Target, DNA N-6 adenine methyltransferase: MVSHHGSCLKNEHYTPRAIFDYIHCVSGEIDLDVASDEIGNRAARAKKYFTKDDDGFTKDWEANVVFCNPPGRTKESMHLPGQTEWFNKMCFEHRARSFTEGWFIGYSIELLCKVGYNAFKYCLCVPQPGKQTGNSHFVSGMGRVMFDAYDPVTDERVKQKSPMHGNVIIYFPPMNYKFSNVQIPKFEKVFKNVGAIHLSTDYQK

Starting binder, a 115-residue nanobody: QLQLVESGGGLVQAGGSMRLSCAASRNIDNYVVGWHRQAPGKQRELVAKIVDDMTEYADSVKGRFTISRDNTKNTVYLQMNSLKVEDTAVYYCAARSLYSSQTYWGQGTQVTVSS

Co-folded model of the target and the binder:
């Protein structure tokens, strides 16, 4: 993949700020972004983030609010964990109570073909066309999130207006029923403005 | 308060198999249980961990080692196959409480892999 200026950009699909604004409405500030860098954090505004050099996949994810948009894979990185492996790690860390609540970006909705039985234990949002939701500034007419690329010449994030994949946003509510009973309805209220929603029933008593 | 007792260590030829056991003094449903190892002169490293039916493994052991649990015996196992000389270490069982975050350690069991 190359940038608008011809530079080679690998694994650089930065989550739009608008999605973080919706996340902040539900969970508040992100404490830990497990797969990020300085450019990604301009939008996420997380208190802490792991970079490629930190190798967040191998770390414990101890935080209140965690965010994960896993790196994409290229031919050179096919030996590294893909979105399925990152999703399975997030499930482990959530069950281990390393974090209270979390957000996962399935940058290809095809993820659900591999992990659907586990994913539907959580809350899901499948973004819908931007014209229908009022979100044309970050969701295409096909319902695809327009992730940002980085232009090193201008030192700016640039919206990718021709996204190639449908996406899923997965919300991991608190394991404690007292908190999930508040947070799941909040997720519904906020994310119904982004797309089609599935609510977890596994946290109800 | 939780006590962990490892067993099953010893001497094994390279390419061989061995199963370690970690017996807990009480029910372990509310713990993340794992195996760590420490080779001579090296830092203690995670080998494998389990919570509920979910497992994680270090890259160096993936595909060769299997962690499992038997809740009726309050025991966690580490099945080690295709052993290599570099797997030689003291193996420690550890359990972290899901609620208090306190971690309990066993005293360790020696695993030695000869060529």
């Amino acid at each position: 993949m190359v940038s608008h200026h011809g530079s080679c950009l690998k694994n650089e699909h930065y989550t739009p700020r608008a999605i973080f604004d919706y996340i902040h409405c539900v969970s508040g500030e992100i404490d830990l972004d497990v797969a990020s860098d300085e450019i990604g954090n301009r939008a996420a505004r997380a208190k802490k983030y792991f970079t490629k050099d930190d190798d967040g996949f191998t770390k414990d994810w101890e935080a209140n609010v965690v965010f994960c948009n896993p790196p994409g894979r290229t031919k050179e990185s096919m030996h590294l964990p893909g979105q399925t492996e990152w999703f399975n790690k997030m499930c482990f860390e959530h069950r281990a109570r390393s974090f209270t609540e979390g957000w996962f970006i399935g940058y290809s909705i095809e993820l659900l073909c591999k992990v659907g039985y586990n994913a539907f234990k959580y809350c899901l949002c499948v973004p819908q066309p931007g014209k229908q939701t009022g979100n044309s500034h970050f969701v295409s007419g096909m319902g695809r999130v327009m992730f940002d690329a980085y232009d090193p010449v201008t030192d700016e994030r640039v919206k990718q207006k021709s996204p190639m994949h449908g996406n899923v946003i997965i919300y991991f509510p608190p394991m404690n029923y007292k908190f999930s009973n508040v947070q799941i309805p909040k997720f519904e209220k906020v994310f119904k403005n982004v797309g089609a929603i599935h609510l977890s029933t596994d946290y109800q008593k | 308060q939780l006590q962990l007792v490892e067993s099953g260590g010893g001497l094994v030829q390279a390419g061989g198999s061995m199963r370690l056991s970690c017996a807990a003094s009480r029910n372990i449903d509310n713990y993340v249980v794992g195996w760590h190892r420490q080779a001579p002169g090296k830092q203690r490293e995670l080998v494998a961990k389990i919570v509920d039916d979910m497992t994680e493994y270090a890259d160096s052991v993936k595909g060769r080692f299997t962690i499992s649990r038997d809740n009726t015996k309050n025991t966690v196992y580490l099945q080690m196959n295709s052993l290599k000389v570099e797997d030689t270490a003291v193996y420690y069982c550890a359990a972290r409480s899901l609620y208090s975050s306190q971690t309990y350690w066993g005293q360790g069991t020696q695993v030695t892999v000869s060529s």

The site is a target helix bearing Lys89, Cys91, Phe92, Glu93, Arg95 and Ala96, bordered by the loop residues Asp60, Glu62, Arg97 and Ser98. Numbering is sequential along each chain and follows no antibody scheme.

From the binder's CDR2, Lys49, Val51, Met54 and Glu56 gather around target Phe92, joined by Val32 from CDR1. Salt bridges link binder Lys49 to target Asp60 and Glu93, binder Asp52 to target Arg95, and binder Glu56 to target Lys89. In CDR3, Arg96, Leu98 and Tyr99 meet the end of the helix at target Ala96 and Arg97.

All structures and binding effects here are predicted by computation, and none has been measured. Each round tests a substitution on the best design so far, and only improvements are carried forward.

## Round 1: Glu56Tyr

The Glu56Tyr variant is predicted to bind more weakly than the starting design. The glutamate pairs with target Lys89 and rests on Phe92, although it also lies near the negative charge of Glu93. Tyrosine trades that charge for a bulky ring, but the variant cannot be placed reliably on the target, so the cause is uncertain.

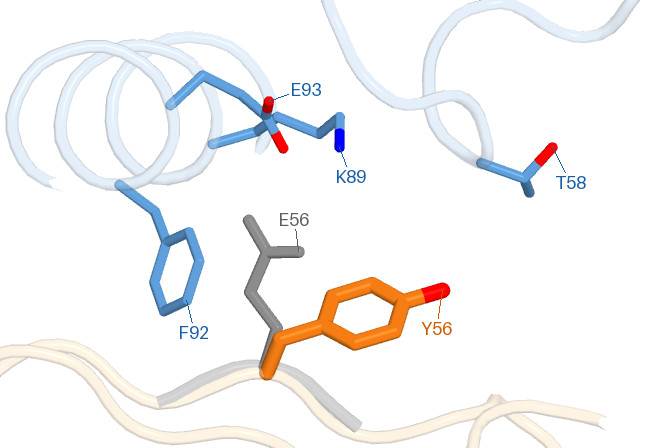
Glu56Tyr overlaid on the earlier pose, with the old side chain in gray, the new one in orange, and target Thr58, Lys89, Phe92 and Glu93 in blue. The close-ups each come from a single predicted structure, whose polar contacts are dashed; the text follows the consensus of the predictions, so the two can differ.

## Round 2: Val51Ala

Val51Ala is computed to be unfavorable. The valine lies against target Phe92 and Arg95, and trimming it to alanine probably gives up useful nonpolar contact. There is no dependable model of the variant complex to confirm this.

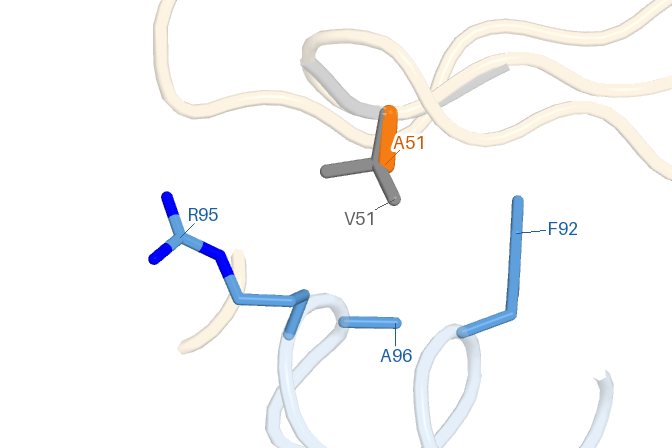
Val51Ala overlaid on the earlier pose, beside target Phe92, Arg95 and Ala96.

## Round 3: Ser101His

With Ser101His, the nanobody is predicted to bind much more tightly. The CDR3 serine has no consistent partner, whereas histidine hydrogen-bonds to the backbone of target Arg97. The longer side chain seems to bring a polar group within reach of the loop beyond the helix. This becomes the best design so far.

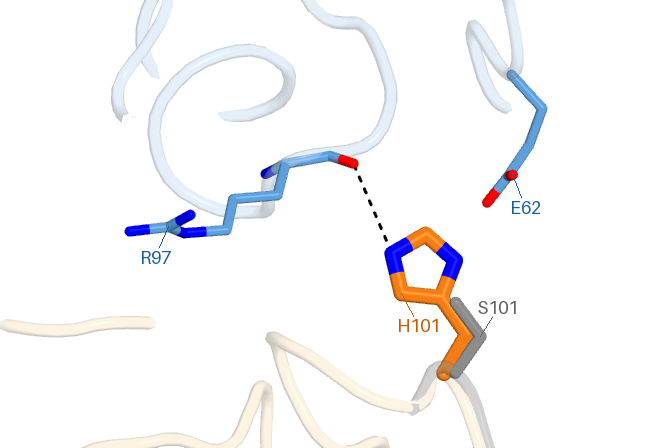
Ser101His with target Glu62 and Arg97.

## Round 4: Asp52Glu

Asp52Glu, made on the His101 design, is computed to be strongly unfavorable. The aspartate lies against target Arg95 and forms a salt bridge with it. Glutamate keeps the charge but adds a methylene, which suggests that the position of the carboxylate matters, though the variant yields no trustworthy pose to inspect.

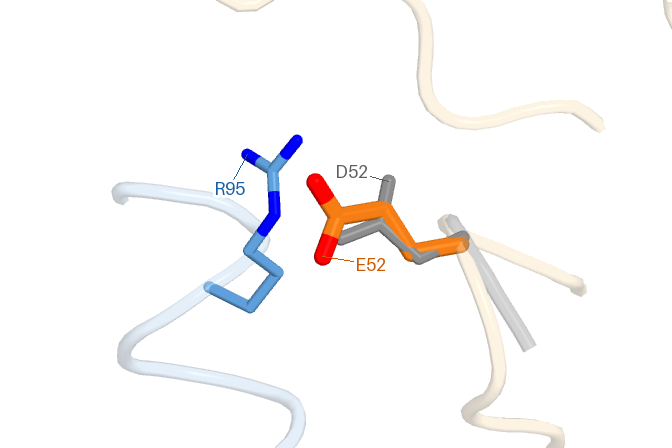
Asp52Glu superimposed on the earlier pose, next to target Arg95.

## Round 5: Val32Ile

The Val32Ile variant is predicted to bind much more weakly. This CDR1 valine sits against target Phe92 and Ala96, and with isoleucine the binding arrangement becomes uncertain. Both side chains are nonpolar and beta-branched, so a plausible reading is that the extra carbon has no room.

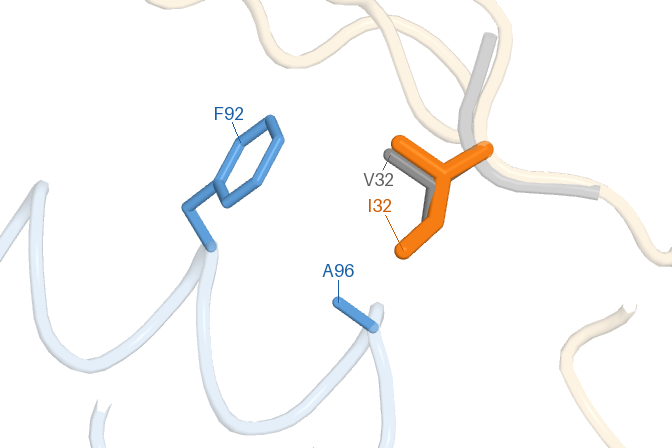
Val32Ile with target Phe92 and Ala96.

## Round 6: Glu56Leu

Glu56Leu is computed to be favorable. Leucine gives up the salt bridge to target Lys89 but packs against that lysine and Phe92, and it puts no negative charge beside target Glu93. Elsewhere, binder Arg96 gains a salt bridge to target Glu62. Nonpolar packing, relief of repulsion and the new pairing may all contribute. Leu56 joins His101 in the best design so far.

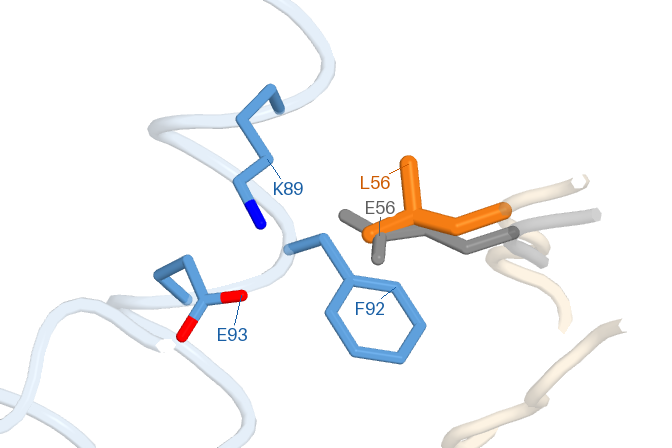
Glu56Leu with target Lys89, Phe92 and Glu93.

## Round 7: Arg96Ile

Arg96Ile gives a nanobody predicted to bind much more weakly than the Glu56Leu/Ser101His design. There, the binder's arginine pairs with target Glu62 and hydrogen-bonds to target Ser98 and the backbone of Ala96. An isoleucine side chain can do none of this, which probably explains the loss, although its own contacts cannot be assigned with confidence.

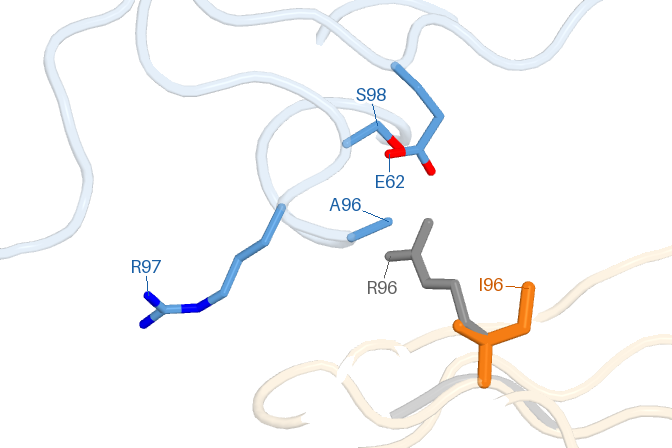
Binder Arg96Ile overlaid on the earlier pose, with target Glu62, Ala96, Arg97 and Ser98.

## Round 8: His101Asp

His101Asp is computed to be strongly unfavorable. In the best design so far, the histidine hydrogen-bonds to target Glu62 as well as the Arg97 backbone. Aspartate holds neither, and binder Arg96 loses its salt bridge to Glu62. Binder Asp59 also comes near target Asp55, while the like-charge approach of binder Lys49 to target Lys89 disappears. An acid at position 101 may be repelled by the target's Glu62.

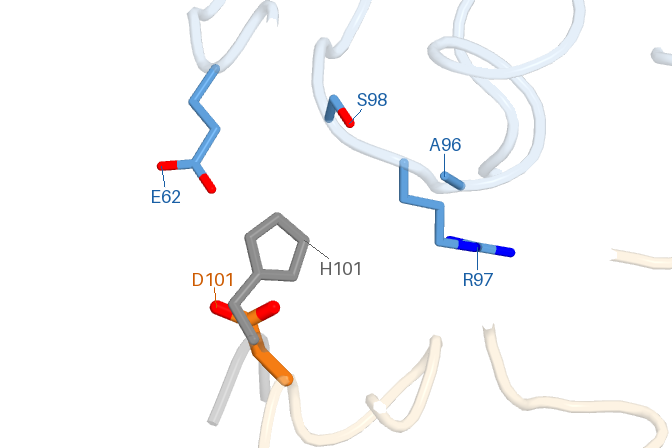
His101Asp with target Glu62, Ala96, Arg97 and Ser98.

## Round 9: His101Gly

The His101Gly variant is predicted to bind more weakly. Removing the side chain removes the hydrogen bonds to target Glu62 and Arg97, and binder Arg96 again loses its salt bridge. The penalty is milder than for aspartate, as one might expect when contacts are lost without an unwelcome charge being added.

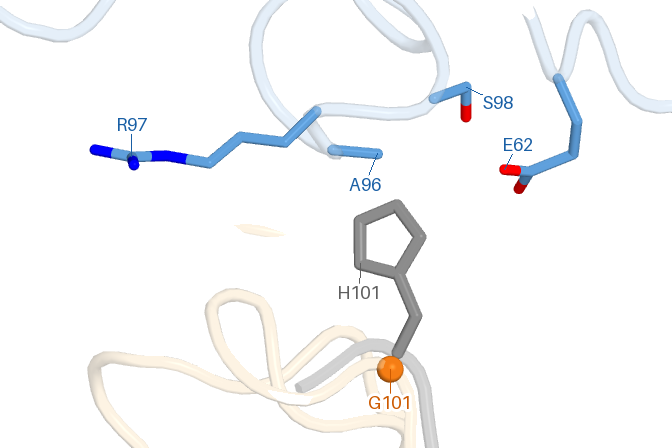
His101Gly near target Glu62, Ala96, Arg97 and Ser98.

## Round 10: Asp52Tyr

Asp52Tyr is computed to be unfavorable. Tyrosine leans on target Arg95 where aspartate forms a salt bridge, and binder Val51 picks up contact with target Ala96. This packing apparently falls short of replacing the charge pair. Still, tyrosine costs less than glutamate does in round 4, so charge alone does not describe this position.

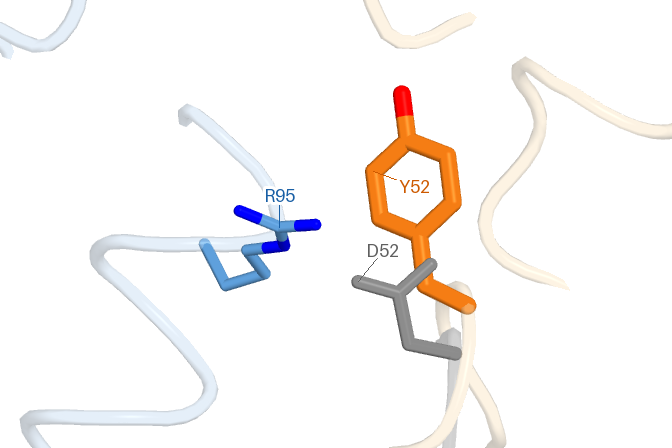
Asp52Tyr beside target Arg95.

## Round 11: His101Pro

With His101Pro, the design is predicted to bind more weakly. Proline has no hydrogen-bond donor and makes no lasting target contact. The histidine's bonds to target Glu62 and Arg97 go, along with the salt bridge from binder Arg96. Since aspartate and glycine also lose that bridge, histidine may help to position the arginine.

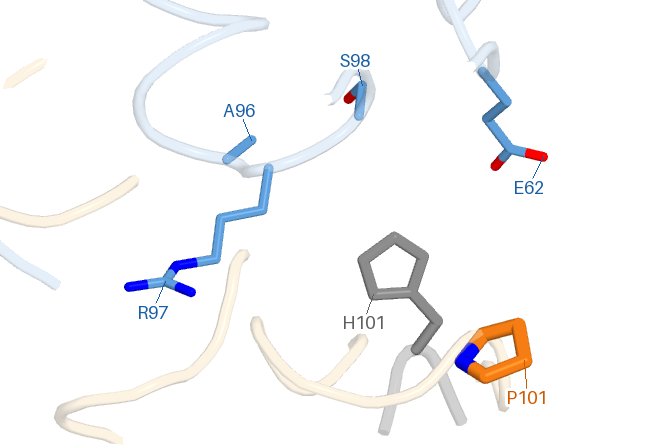
His101Pro with target Glu62, Ala96, Arg97 and Ser98.

## Round 12: Leu56Val

Leu56Val is computed to be unfavorable. Leucine touches both Lys89 and Phe92 on the target, while valine keeps only Phe92. The shorter side chain appears unable to span these neighboring turns of the helix.

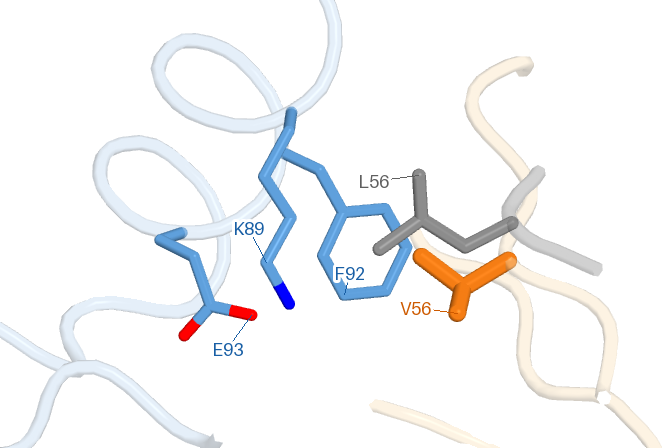
Leu56Val with target Lys89, Phe92 and Glu93.

## Round 13: Leu56Phe

The Leu56Phe variant is predicted to bind more weakly. Phenylalanine retains leucine's packing against target Lys89 and Phe92 and also reaches target Phe57, so the contacts do not explain the result. A rigid, flat ring may simply fit less comfortably here.

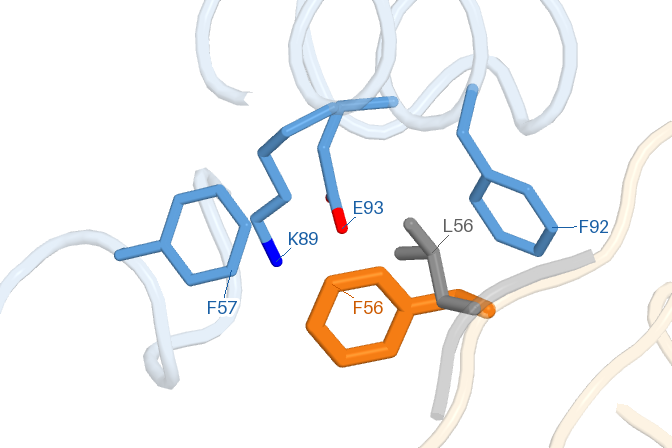
Leu56Phe among target Phe57, Lys89, Phe92 and Glu93.

## Round 14: Arg96Gly

Arg96Gly is computed to be highly unfavorable. Glycine keeps none of the arginine's links to target Glu62, Ala96 and Ser98, and binder His101 also lets go of the target Arg97 backbone. The like-charge approach of binder Lys49 to target Lys89 vanishes, evidently without compensating. The two CDR3 residues, Arg96 and His101, seem to support each other.

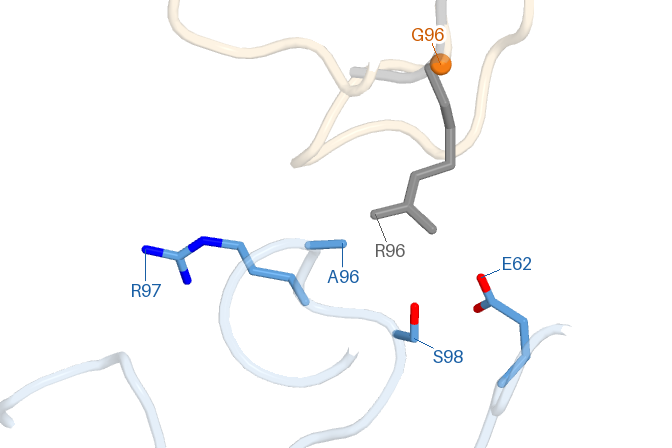
Binder Arg96Gly with target Glu62, Ala96, Arg97 and Ser98.

## Round 15: Leu98Glu

With Leu98Glu, the nanobody is predicted to bind much more weakly. This CDR3 leucine covers target Ala96, whose methyl group offers nothing to a carboxylate. Burying a charge there would probably be costly, but the modelled complex is too uncertain to show where the glutamate goes.

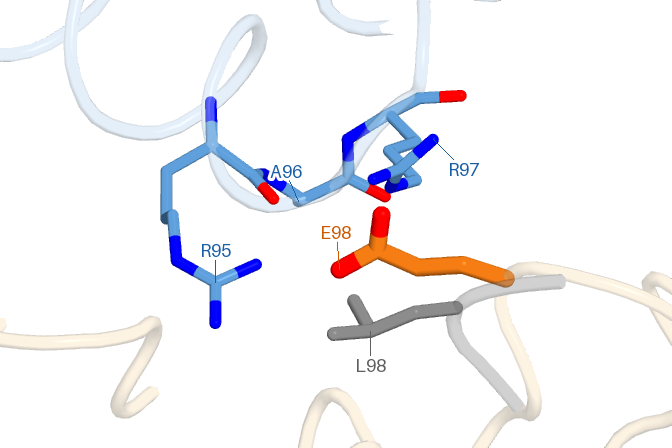
Binder Leu98Glu superimposed on the earlier pose, with target Arg95, Ala96 and Arg97.

## Round 16: Arg96Gln

Arg96Gln is computed to be unfavorable. Glutamine is polar but shorter and uncharged, and it maintains none of the contacts with target Glu62, Ala96 or Ser98. The loss is smaller than with isoleucine or glycine. Binder His101 keeps its bond to the target backbone here, which may account for the difference from glycine.

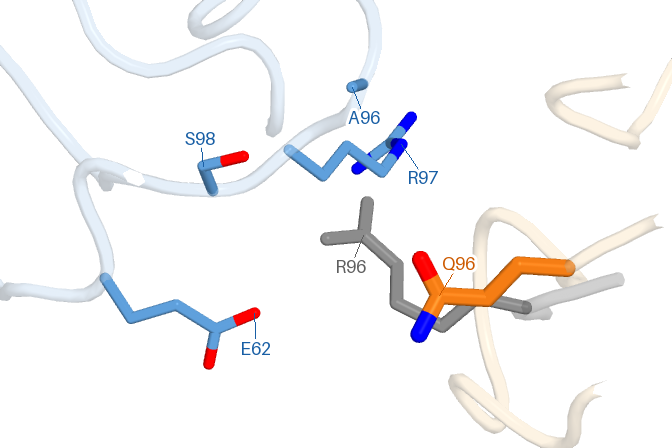
Binder Arg96Gln near target Glu62, Ala96, Arg97 and Ser98.

## Round 17: Val51Tyr

The Val51Tyr variant is predicted to bind more weakly. Tyrosine preserves valine's contacts with target Phe92 and Arg95 and extends to Ala96, while binder Asp53 gains a salt bridge to target Arg95. These gains leave the outcome unexplained. With alanine also disfavored, the position may prefer something of about valine's size.

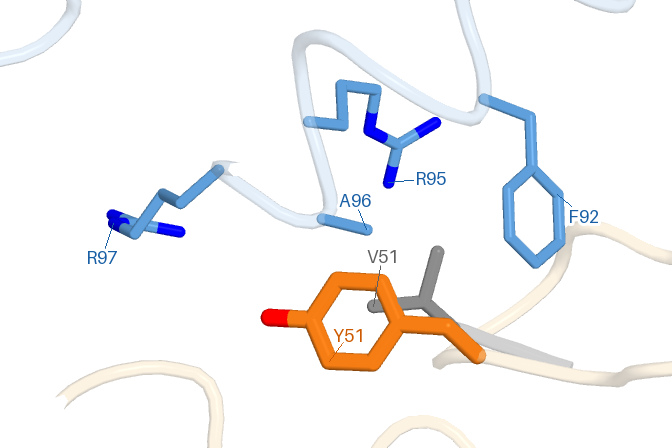
Val51Tyr with target Phe92, Arg95, Ala96 and Arg97.

## Round 18: Leu56His

Leu56His is computed to be strongly unfavorable. Like leucine, histidine lies against target Lys89 and Phe92, and it adds both packing and a backbone hydrogen bond with target Phe57. The contacts give no clear reason for the loss, though partly burying a polar ring may cost more than the hydrogen bond returns.

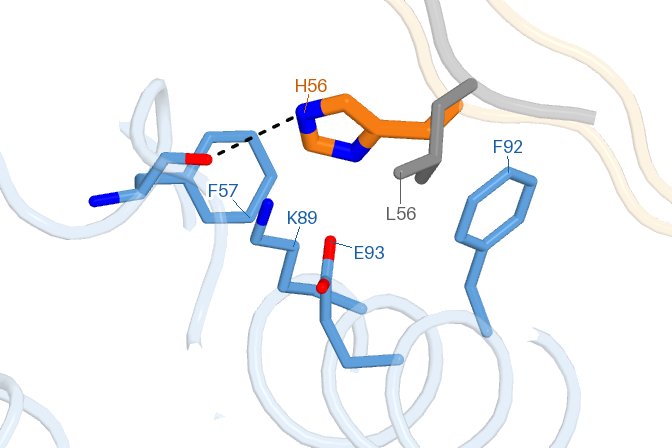
Leu56His among target Phe57, Lys89, Phe92 and Glu93.

## The final design

The best design overall is Glu56Leu/Ser101His. It is predicted to bind much more tightly than the starting nanobody, and its interface is modelled with moderate confidence.

Final sequence: QLQLVESGGGLVQAGGSMRLSCAASRNIDNYVVGWHRQAPGKQRELVAKIVDDMTLYADSVKGRFTISRDNTKNTVYLQMNSLKVEDTAVYYCAARSLYSHQTYWGQGTQVTVSS

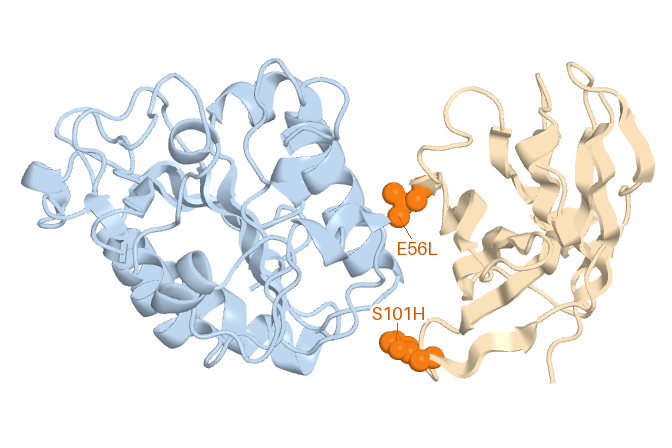
The whole final complex, with the target in pale blue, the binder in pale orange, and binder Leu56 and His101 as orange spheres.

## What this target wants

The predictions favor a closely fitted nonpolar patch over target Phe92 and Ala96, supplied by binder Val32, Val51, Met54, Leu56 and Leu98. Valine is preferred to the alternatives tried at 32 and 51. At 56, leucine does best, apparently because it reaches target Lys89 and Phe92 without setting an acid beside Glu93.

Around that patch, they favor polar side chains of suitable reach: binder Asp52 for target Arg95, and binder Arg96 and His101 for target Glu62 and the backbone at the end of the helix. Binder Lys49, paired with target Asp60 and Glu93, also belongs to the modelled interface, but like binder Met54 and Tyr99 it is never varied, so its importance is untested.

The predictions argue against acids at binder positions 98 and 101, rings at 56, and replacing Arg96 or His101. Even conservative lengthening at 32 or 52 is computed to be very costly, and larger side chains at 51 and 56 touch more of the target while being predicted to bind more weakly.